# Shaping a minibinder for a stress responsive A/B barrel domain

The target is a stress responsive A/B barrel domain from Betaproteobacteria.

Target sequence: MKIRHLVLLRFKQDTPASEQARCMRDFAKLADLIEGIVDFEHGANSSPEGLDKGYTHAAIVTFAGPAFRDAYLDHATHLAFVARLKPWLDEVLVFDYGI

Starting minibinder: SKEDKKIVKKAAKELKKILKNGGKKDIKEFLKDFGLPEKNVNGFADVFYLTKIKFKNNPKMRDEAAEALAKEMLKVKKEDEAAKQ

Folding the sequences together gives this model.
């Protein structure tokens, strides 16, 4: 059973566009560095409805199974990424589901 | 590089000690002394402190996290220095 790990990011208003782009590139690189990630996709918010609650970006990490998702959350490389990401975020919303 | 590996190894060793015996204040002091840019100190300190809590019964994973975070600290420091030139 694959896992979709959906991450919505709200960058702080004063976050430089270059820092936002670097954060999303670093996020994408985790798919090459951490075992069990079978797909990665991300994008900037383009929703026109006014229902996005200020979230600026989304990413979906697809894991080969729940054990890979659990190991990813504790993986040293993921923790180092979070350390660089956190100062730029107002909010993060995480939603995981099986497929 | 060979010198980068020595710097990372020394930093990781100190971080492992702080994760065992120190608090968030001790972590922040070390990060500042290491030369981490001020904008990065809180994010790294938060993750280091969570590592202490999360892996209190898993010293192997705690040590691996300290090593990875030390590598990233040096990378961030070098990127900041290059940007100022």
């Amino acid at each position: 059973m694959k896992i979709r790990h959906l991450v919505l990011l709200r960058f702080k208003q004063d976050t430089p566009a270059s820092e936002q782009a670097r954060c999303m590139r670093d996020f994408a690189k985790l798919a090459d560095l951490i075992e069990g990630i079978v797909d990665f996709e991300h994008g900037a918010n383009s929703s026109p409805e006014g229902l996005d609650k200020g979230y600026t970006h989304a990413a979906i990490v697809t894991f080969a199974g729940p054990a890979f998702r659990d190991a990813y959350l504790d993986h040293a490389t993921h923790l180092a990424f979070v350390a660089r990401l956190k100062p730029w975020l107002d909010e993060v919303l995480v939603f995981d589901y099986g497929i | 590089s060979k010198e980068d590996k020595k710097i990372v190894k020394k930093a990781a060793k100190e971080l492992k000690k702080i994760l065992k015996n120190g608090g968030k204040k001790d972590i922040k002091e070390f990060l500042k002394d290491f030369g981490l840019p001020e904008k990065n100190v809180n994010g790294f300190a938060d993750v280091f402190y969570l590592t202490k809590i999360k892996f209190k019964n898993n010293p192997k994973m705690r040590d691996e996290a300290a090593e990875a975070l030390a590598k990233e600290m040096l990378k961030v420091k070098k990127e900041d220095e290059a940007a100022k030139q």

Every structure and binding outcome here comes from computation rather than experiment.

## The binder's third and fourth helices

Trial 1. Do the binder substitutions G43→E, A68→E, E72→D and E79→S improve on the template, our best design so far?

Prediction: No, they are a large step backward. In the template, A68 rests against the target's A76, while E72 and E79 form salt bridges with its R84. The variant cannot be placed reliably. Weakening those charge pairs could hurt, as could putting glutamates into snug spots, but the effects cannot be separated.

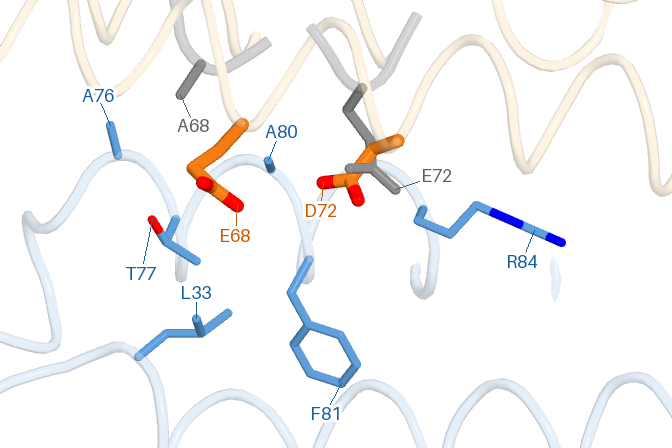
E72→D and A68→E near the target's A76, A80 and R84, with old side chains gray, new ones orange and target residues blue. The close-ups each come from a single predicted structure, whose polar contacts are dashed; a bond that most other predictions lack is treated as absent in the text.

Trial 2. Is the interaction likely to be reinforced by K39→R, V47→L, K54→H and M61→N?

Prediction: No, it is likely to be badly undermined. The template's K39 touches the target's W88, V47 sits against its L79, V82 and A83, and K54 and M61 meet its D74. No dependable binding arrangement emerges for the variant, and any of these substitutions could be responsible.

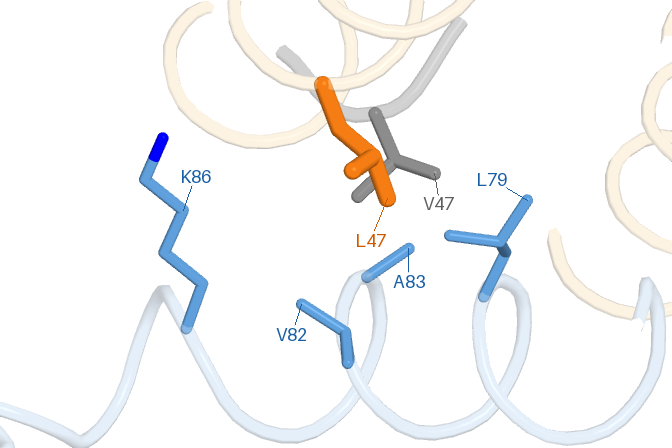
V47→L beside the target's L79, V82, A83 and K86.

Trial 3. Should K54→Y be avoided?

Prediction: Yes, binding drops sharply. The binder's K54 forms a salt bridge with the target's D74 and a hydrogen bond to the backbone of its L73. With tyrosine, the model finds no convincing complex, suggesting that a bulky, neutral ring cannot replace a flexible positive side chain here.

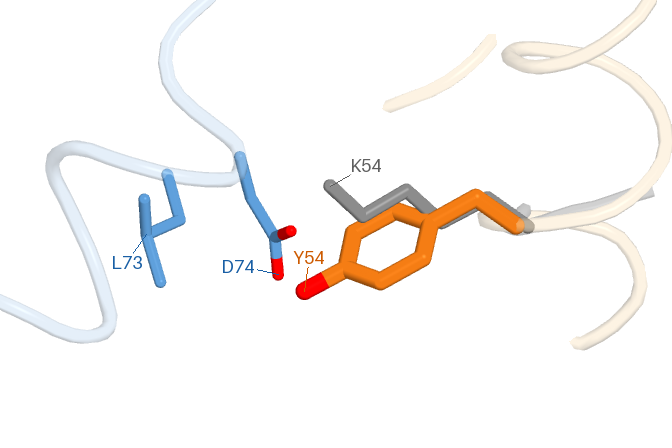
K54→Y, overlaid on the earlier design's pose, near the target's L73 and D74.

Trial 4. Does the G43→A variant bind less or more avidly than the template?

Prediction: More avidly. Glycine in helix 3 only grazes the target's A83, K86 and P87, whereas alanine settles against P87. The added methyl group probably fills a small gap, and alanine also favors a helix more than glycine does. A43 joins the template.

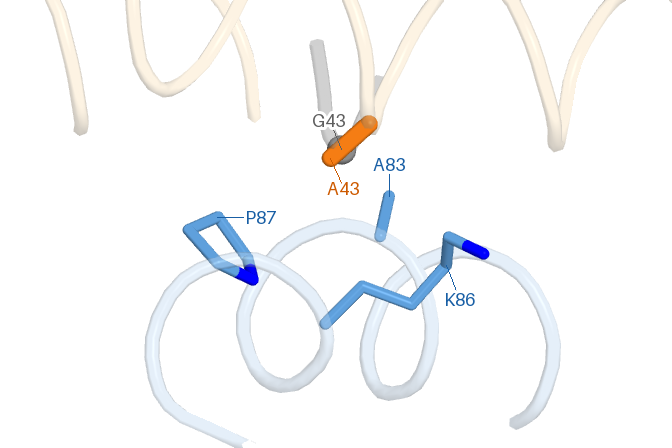
G43→A facing the target's A83, K86 and P87.

Trial 5. Is K5→R worth making?

Prediction: Not for binding; no change is expected. Neither side chain makes lasting contact with the target from this spot in helix 1, so the template keeps K5.

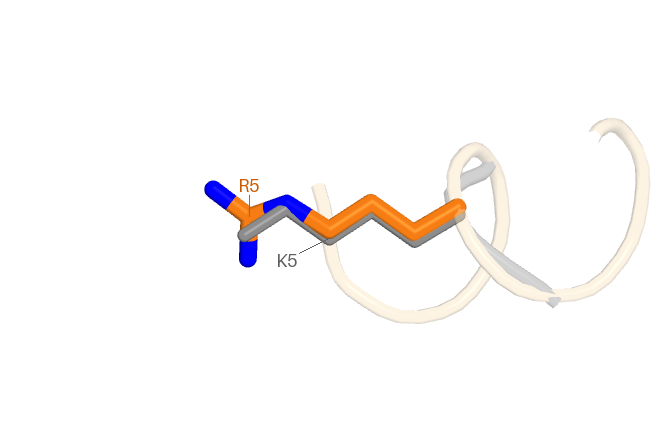
K5→R, with no target residue near enough to draw.

## Around the target's D74 and L79

Trial 6. How does the M61→Y variant bind compared with the template?

Prediction: Much more weakly. Methionine in helix 4 leans on the target's D74. Tyrosine lies against both D74 and H75 and hydrogen bonds to the backbone of D74, H75 and A76. These richer contacts do not explain the decline, a reminder that extra contacts need not make a better design. M61 stays.

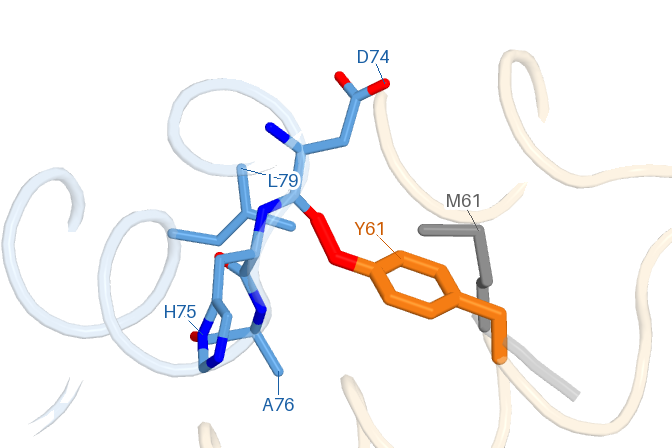
M61→Y beside the target's D74, H75, A76 and L79.

Trial 7. Is the T51→V variant an improvement over the template?

Prediction: Yes, an improvement. Both residues merely brush the target's L79 from helix 3, so no new contact accounts for it. Valine has threonine's shape with a methyl in place of the hydroxyl, which may suit a neighboring leucine better. V51 is carried forward.

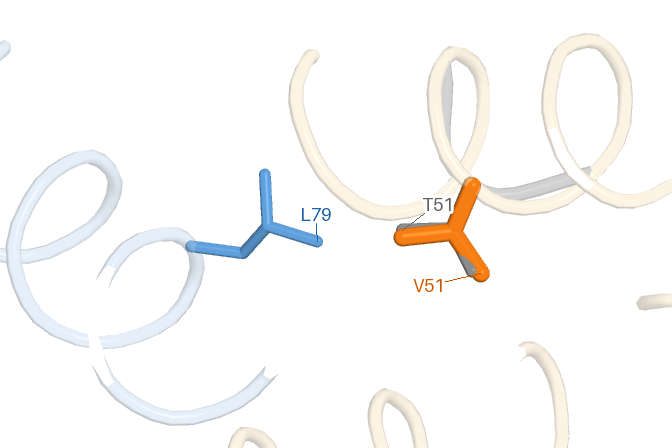
T51→V next to the target's L79.

Trial 8. Are D46→Q, K54→R, F55→P and M61→L likely to reinforce the interaction?

Prediction: No, they are likely to undermine it. Arginine at 54 preserves the salt bridge to the target's D74, but Q46 trades a salt bridge with its K86 for a hydrogen bond. P55 gives up phenylalanine's packing against the target's D74 and L79, and L61 hardly reaches D74. Proline can also disrupt a helix, making it a plausible but unproven culprit. None is kept.

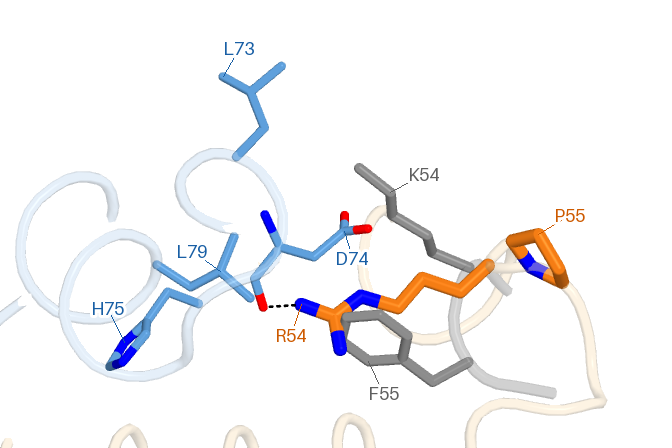
K54→R and F55→P near the target's L73, D74, H75 and L79.

## Facing the target's R84

Trial 9. Should the combination N40→D, E64→G, E72→V and E79→D be avoided?

Prediction: Yes, binding falls steeply. V72 still lies against the target's A80 and R84 but cannot form glutamate's salt bridge, while D79 retains its own bridge to R84. Binder positions 40 and 64 remain marginal contacts. Elsewhere, the binder's D46 and V47 lose packing against the target's K86 and V82, respectively. The missing charge at 72 may matter, as may a flexible glycine in helix 4.

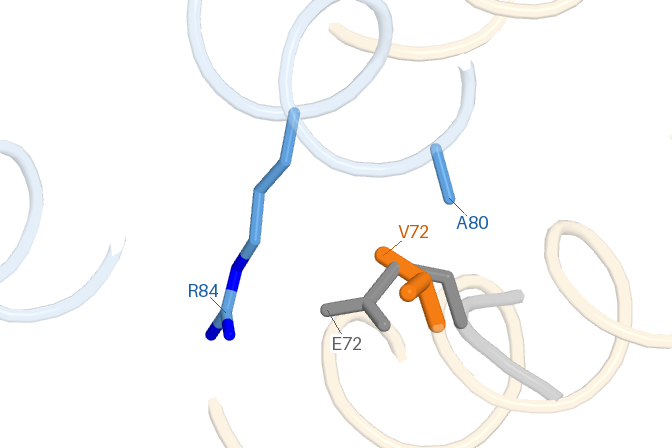
E72→V facing the target's A80 and R84.

Trial 10. With V51→I, E72→L, K75→T and V76→I, does the binder hold the target less or more avidly?

Prediction: Far less avidly. I51 makes fuller contact with the target's L79, I76 rests on its R84 as valine did, and position 75 still only skims R84. Leucine at 72 keeps the packing but forfeits the salt bridge. The binder's A65 gains a contact, while F44, D46 and V47 lose some. Losing E72 is common to this trial and the previous one, which suggests that its charge matters, though neither isolates it. The template stands.

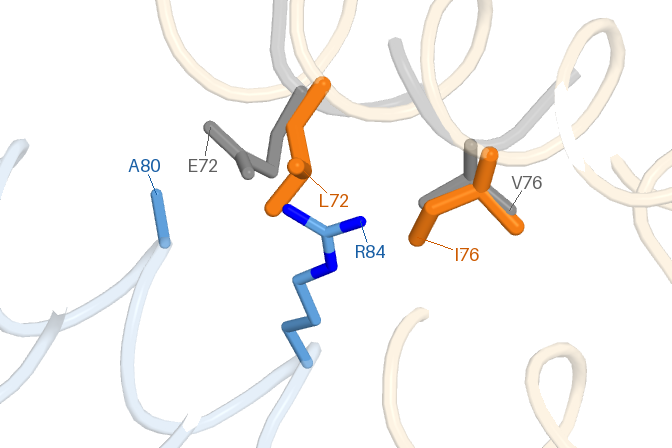
E72→L and V76→I near the target's A80 and R84.

## The binder's periphery and the target's P87 and W88

Trial 11. Is E38→D worth trying?

Prediction: Not for binding, which should stay about level. The substitution shortens an acidic side chain in helix 3, and neither version engages the target consistently. E38 remains.

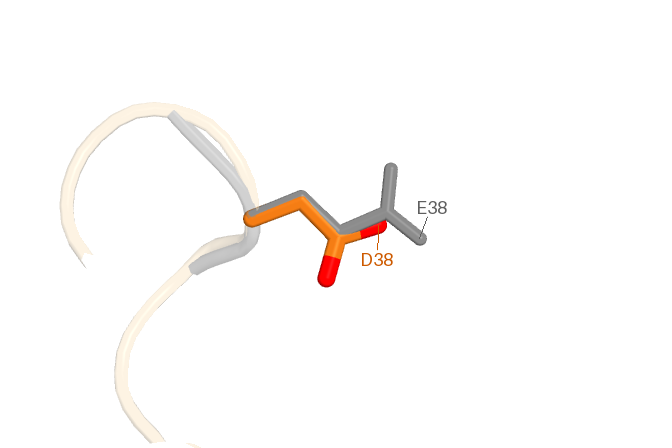
E38→D, with no target residue close enough to show.

Trial 12. How does the K6→R variant compare with the template?

Prediction: It binds about as well. Like its neighbor in helix 1, position 6 has no persistent partner on the target with either basic residue. The template is unchanged.

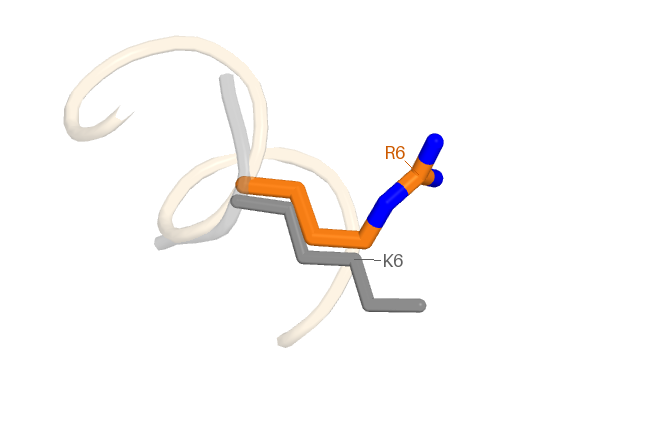
K6→R, with no target residue within drawing range.

Trial 13. Do K39→I and N40→Y improve on the template?

Prediction: Yes, they are a step forward. K39 lay against the target's W88, and isoleucine reaches both W88 and P87. N40 scarcely met P87, whereas tyrosine packs against the target's R84, P87 and W88 and hydrogen bonds to R84 and W88. Nonpolar and aromatic side chains plausibly suit this proline and tryptophan patch, though the two share the credit.

Elsewhere, the binder's A43 gains contact with the target's K86, while F44, D46 and V47 shed some packing and E72 nears the target's similarly charged D26. Both substitutions enter the template.

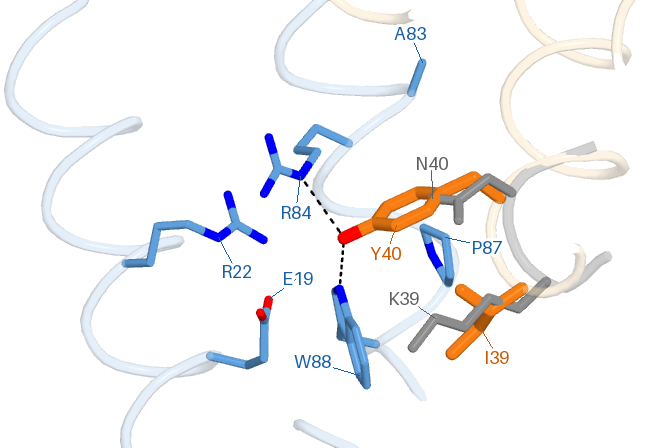
N40→Y and K39→I beside the target's R84, P87 and W88.

Trial 14. Is D33→A likely to reinforce the interaction?

Prediction: No, it is likely left as is. This helix 2 position makes no regular contact with the target, with or without its charge. D33 is retained.

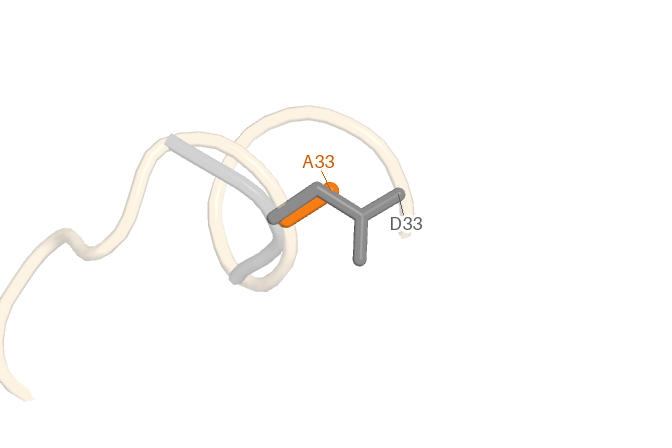
D33→A, with no target residue near enough to appear.

## Along the target's A76 to R84 stretch

Trial 15. Should F44→Q and K54→S be avoided?

Prediction: Yes, binding drops heavily. The template's F44 covers the target's A83, and K54 pairs with its D74. The variant has no trustworthy placement. Glutamine offers a polar group to a nonpolar spot, and serine removes the charge pair. The latter echoes trial 3, but either could contribute.

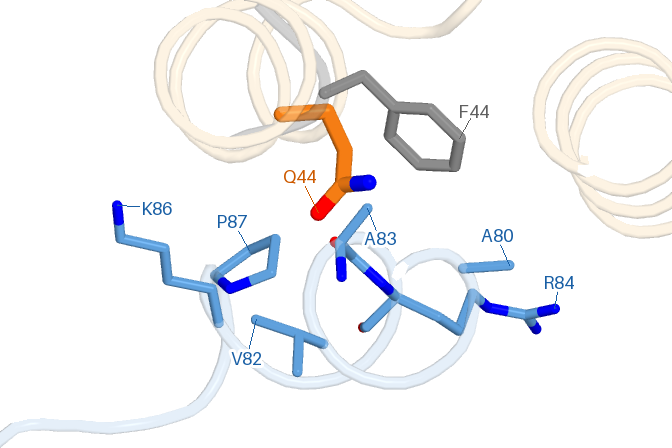
F44→Q, overlaid on the earlier design's pose, near the target's A80, A83 and R84.

Trial 16. Does the variant with Y49→D, E64→A, A66→V and V76→I bind less or more avidly?

Prediction: More avidly. Binder positions 49 and 66 make no sustained target contact before or after, 64 still just grazes the target's A76, and I76 takes over valine's packing on its R84. The binder's A65 and E72 gain packing on the target's A76 and R84, respectively, while Y40 loses its hydrogen bond to R84 and D46 its salt bridge to K86.

These contacts offer no clear explanation, although helix 4 may sit more snugly. V76→I also appeared in the much weaker variant of trial 10, so its own effect is unknown. All four are carried forward.

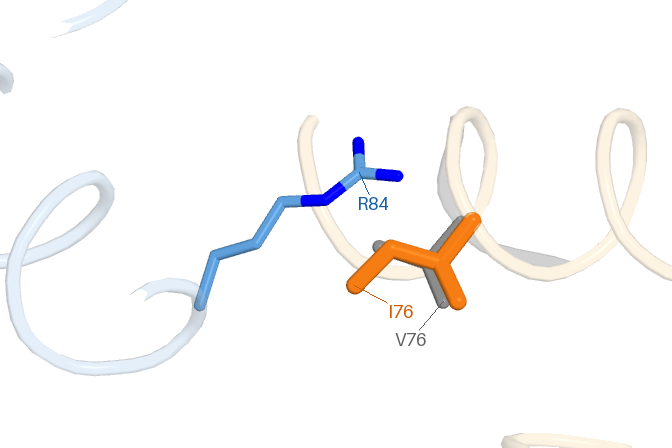
V76→I against the target's R84.

Trial 17. Are F44→M and A68→G worth making?

Prediction: Probably not; binding is expected to fall. Methionine touches the target's A80 as well as the A83 that phenylalanine covered, but glycine nearly loses alanine's contact with its A76. Despite some new contacts elsewhere, the binder's Y40, V47 and F55 lose packing on the target's W88, A83 and L79, respectively. The pair may shift how the helices sit, and neither is adopted.

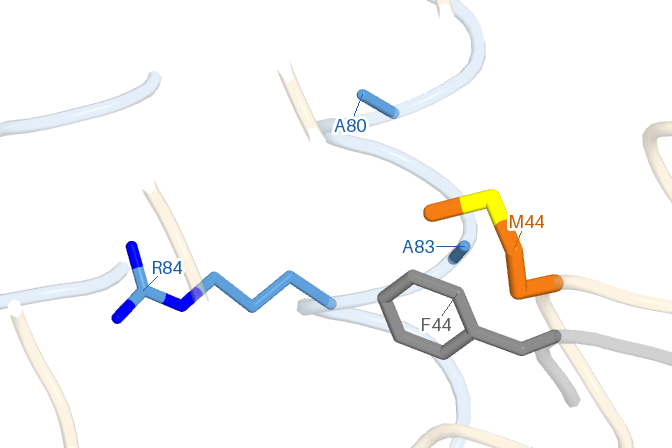
F44→M near the target's A80, A83 and R84.

## The whole interface

The best design comes from trial 16 and carries K39→I, N40→Y, G43→A, Y49→D, T51→V, E64→A, A66→V and V76→I. It is predicted to bind far better than the starting design, with a confidently modelled interface.

Final sequence: SKEDKKIVKKAAKELKKILKNGGKKDIKEFLKDFGLPEIYVNAFADVFDLVKIKFKNNPKMRDAAVEALAKEMLKIKKEDEAAKQ

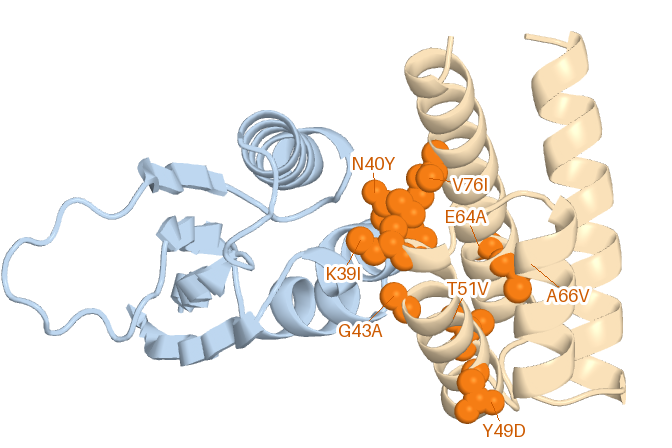
The final complex, with the target pale blue, the binder pale orange and side chains that differ from the start as orange spheres.

The predictions favor a largely nonpolar face on binder helices 3 and 4. Hydrophobic I39, aromatic Y40 and small A43 cover the target's P87, with the first two also reaching W88. F44, V47 and F55 cover its A83 and L79, with valine preferred to threonine at nearby binder position 51. From helix 4, A65 and A68 meet the target's A76, L69 its A80, and I76 its R84.

They also favor complementary charges: a positive residue at binder position 54 for the target's D74, and acidic residues at 72 and 79 for its R84. The clearest things to avoid are tyrosines at 54 and 61. Evidence from combined substitutions also argues against removing the charge at 72, replacing F44, or introducing proline at 55 or glycine into helix 4. The lone substitutions tried away from the interface make little predicted difference.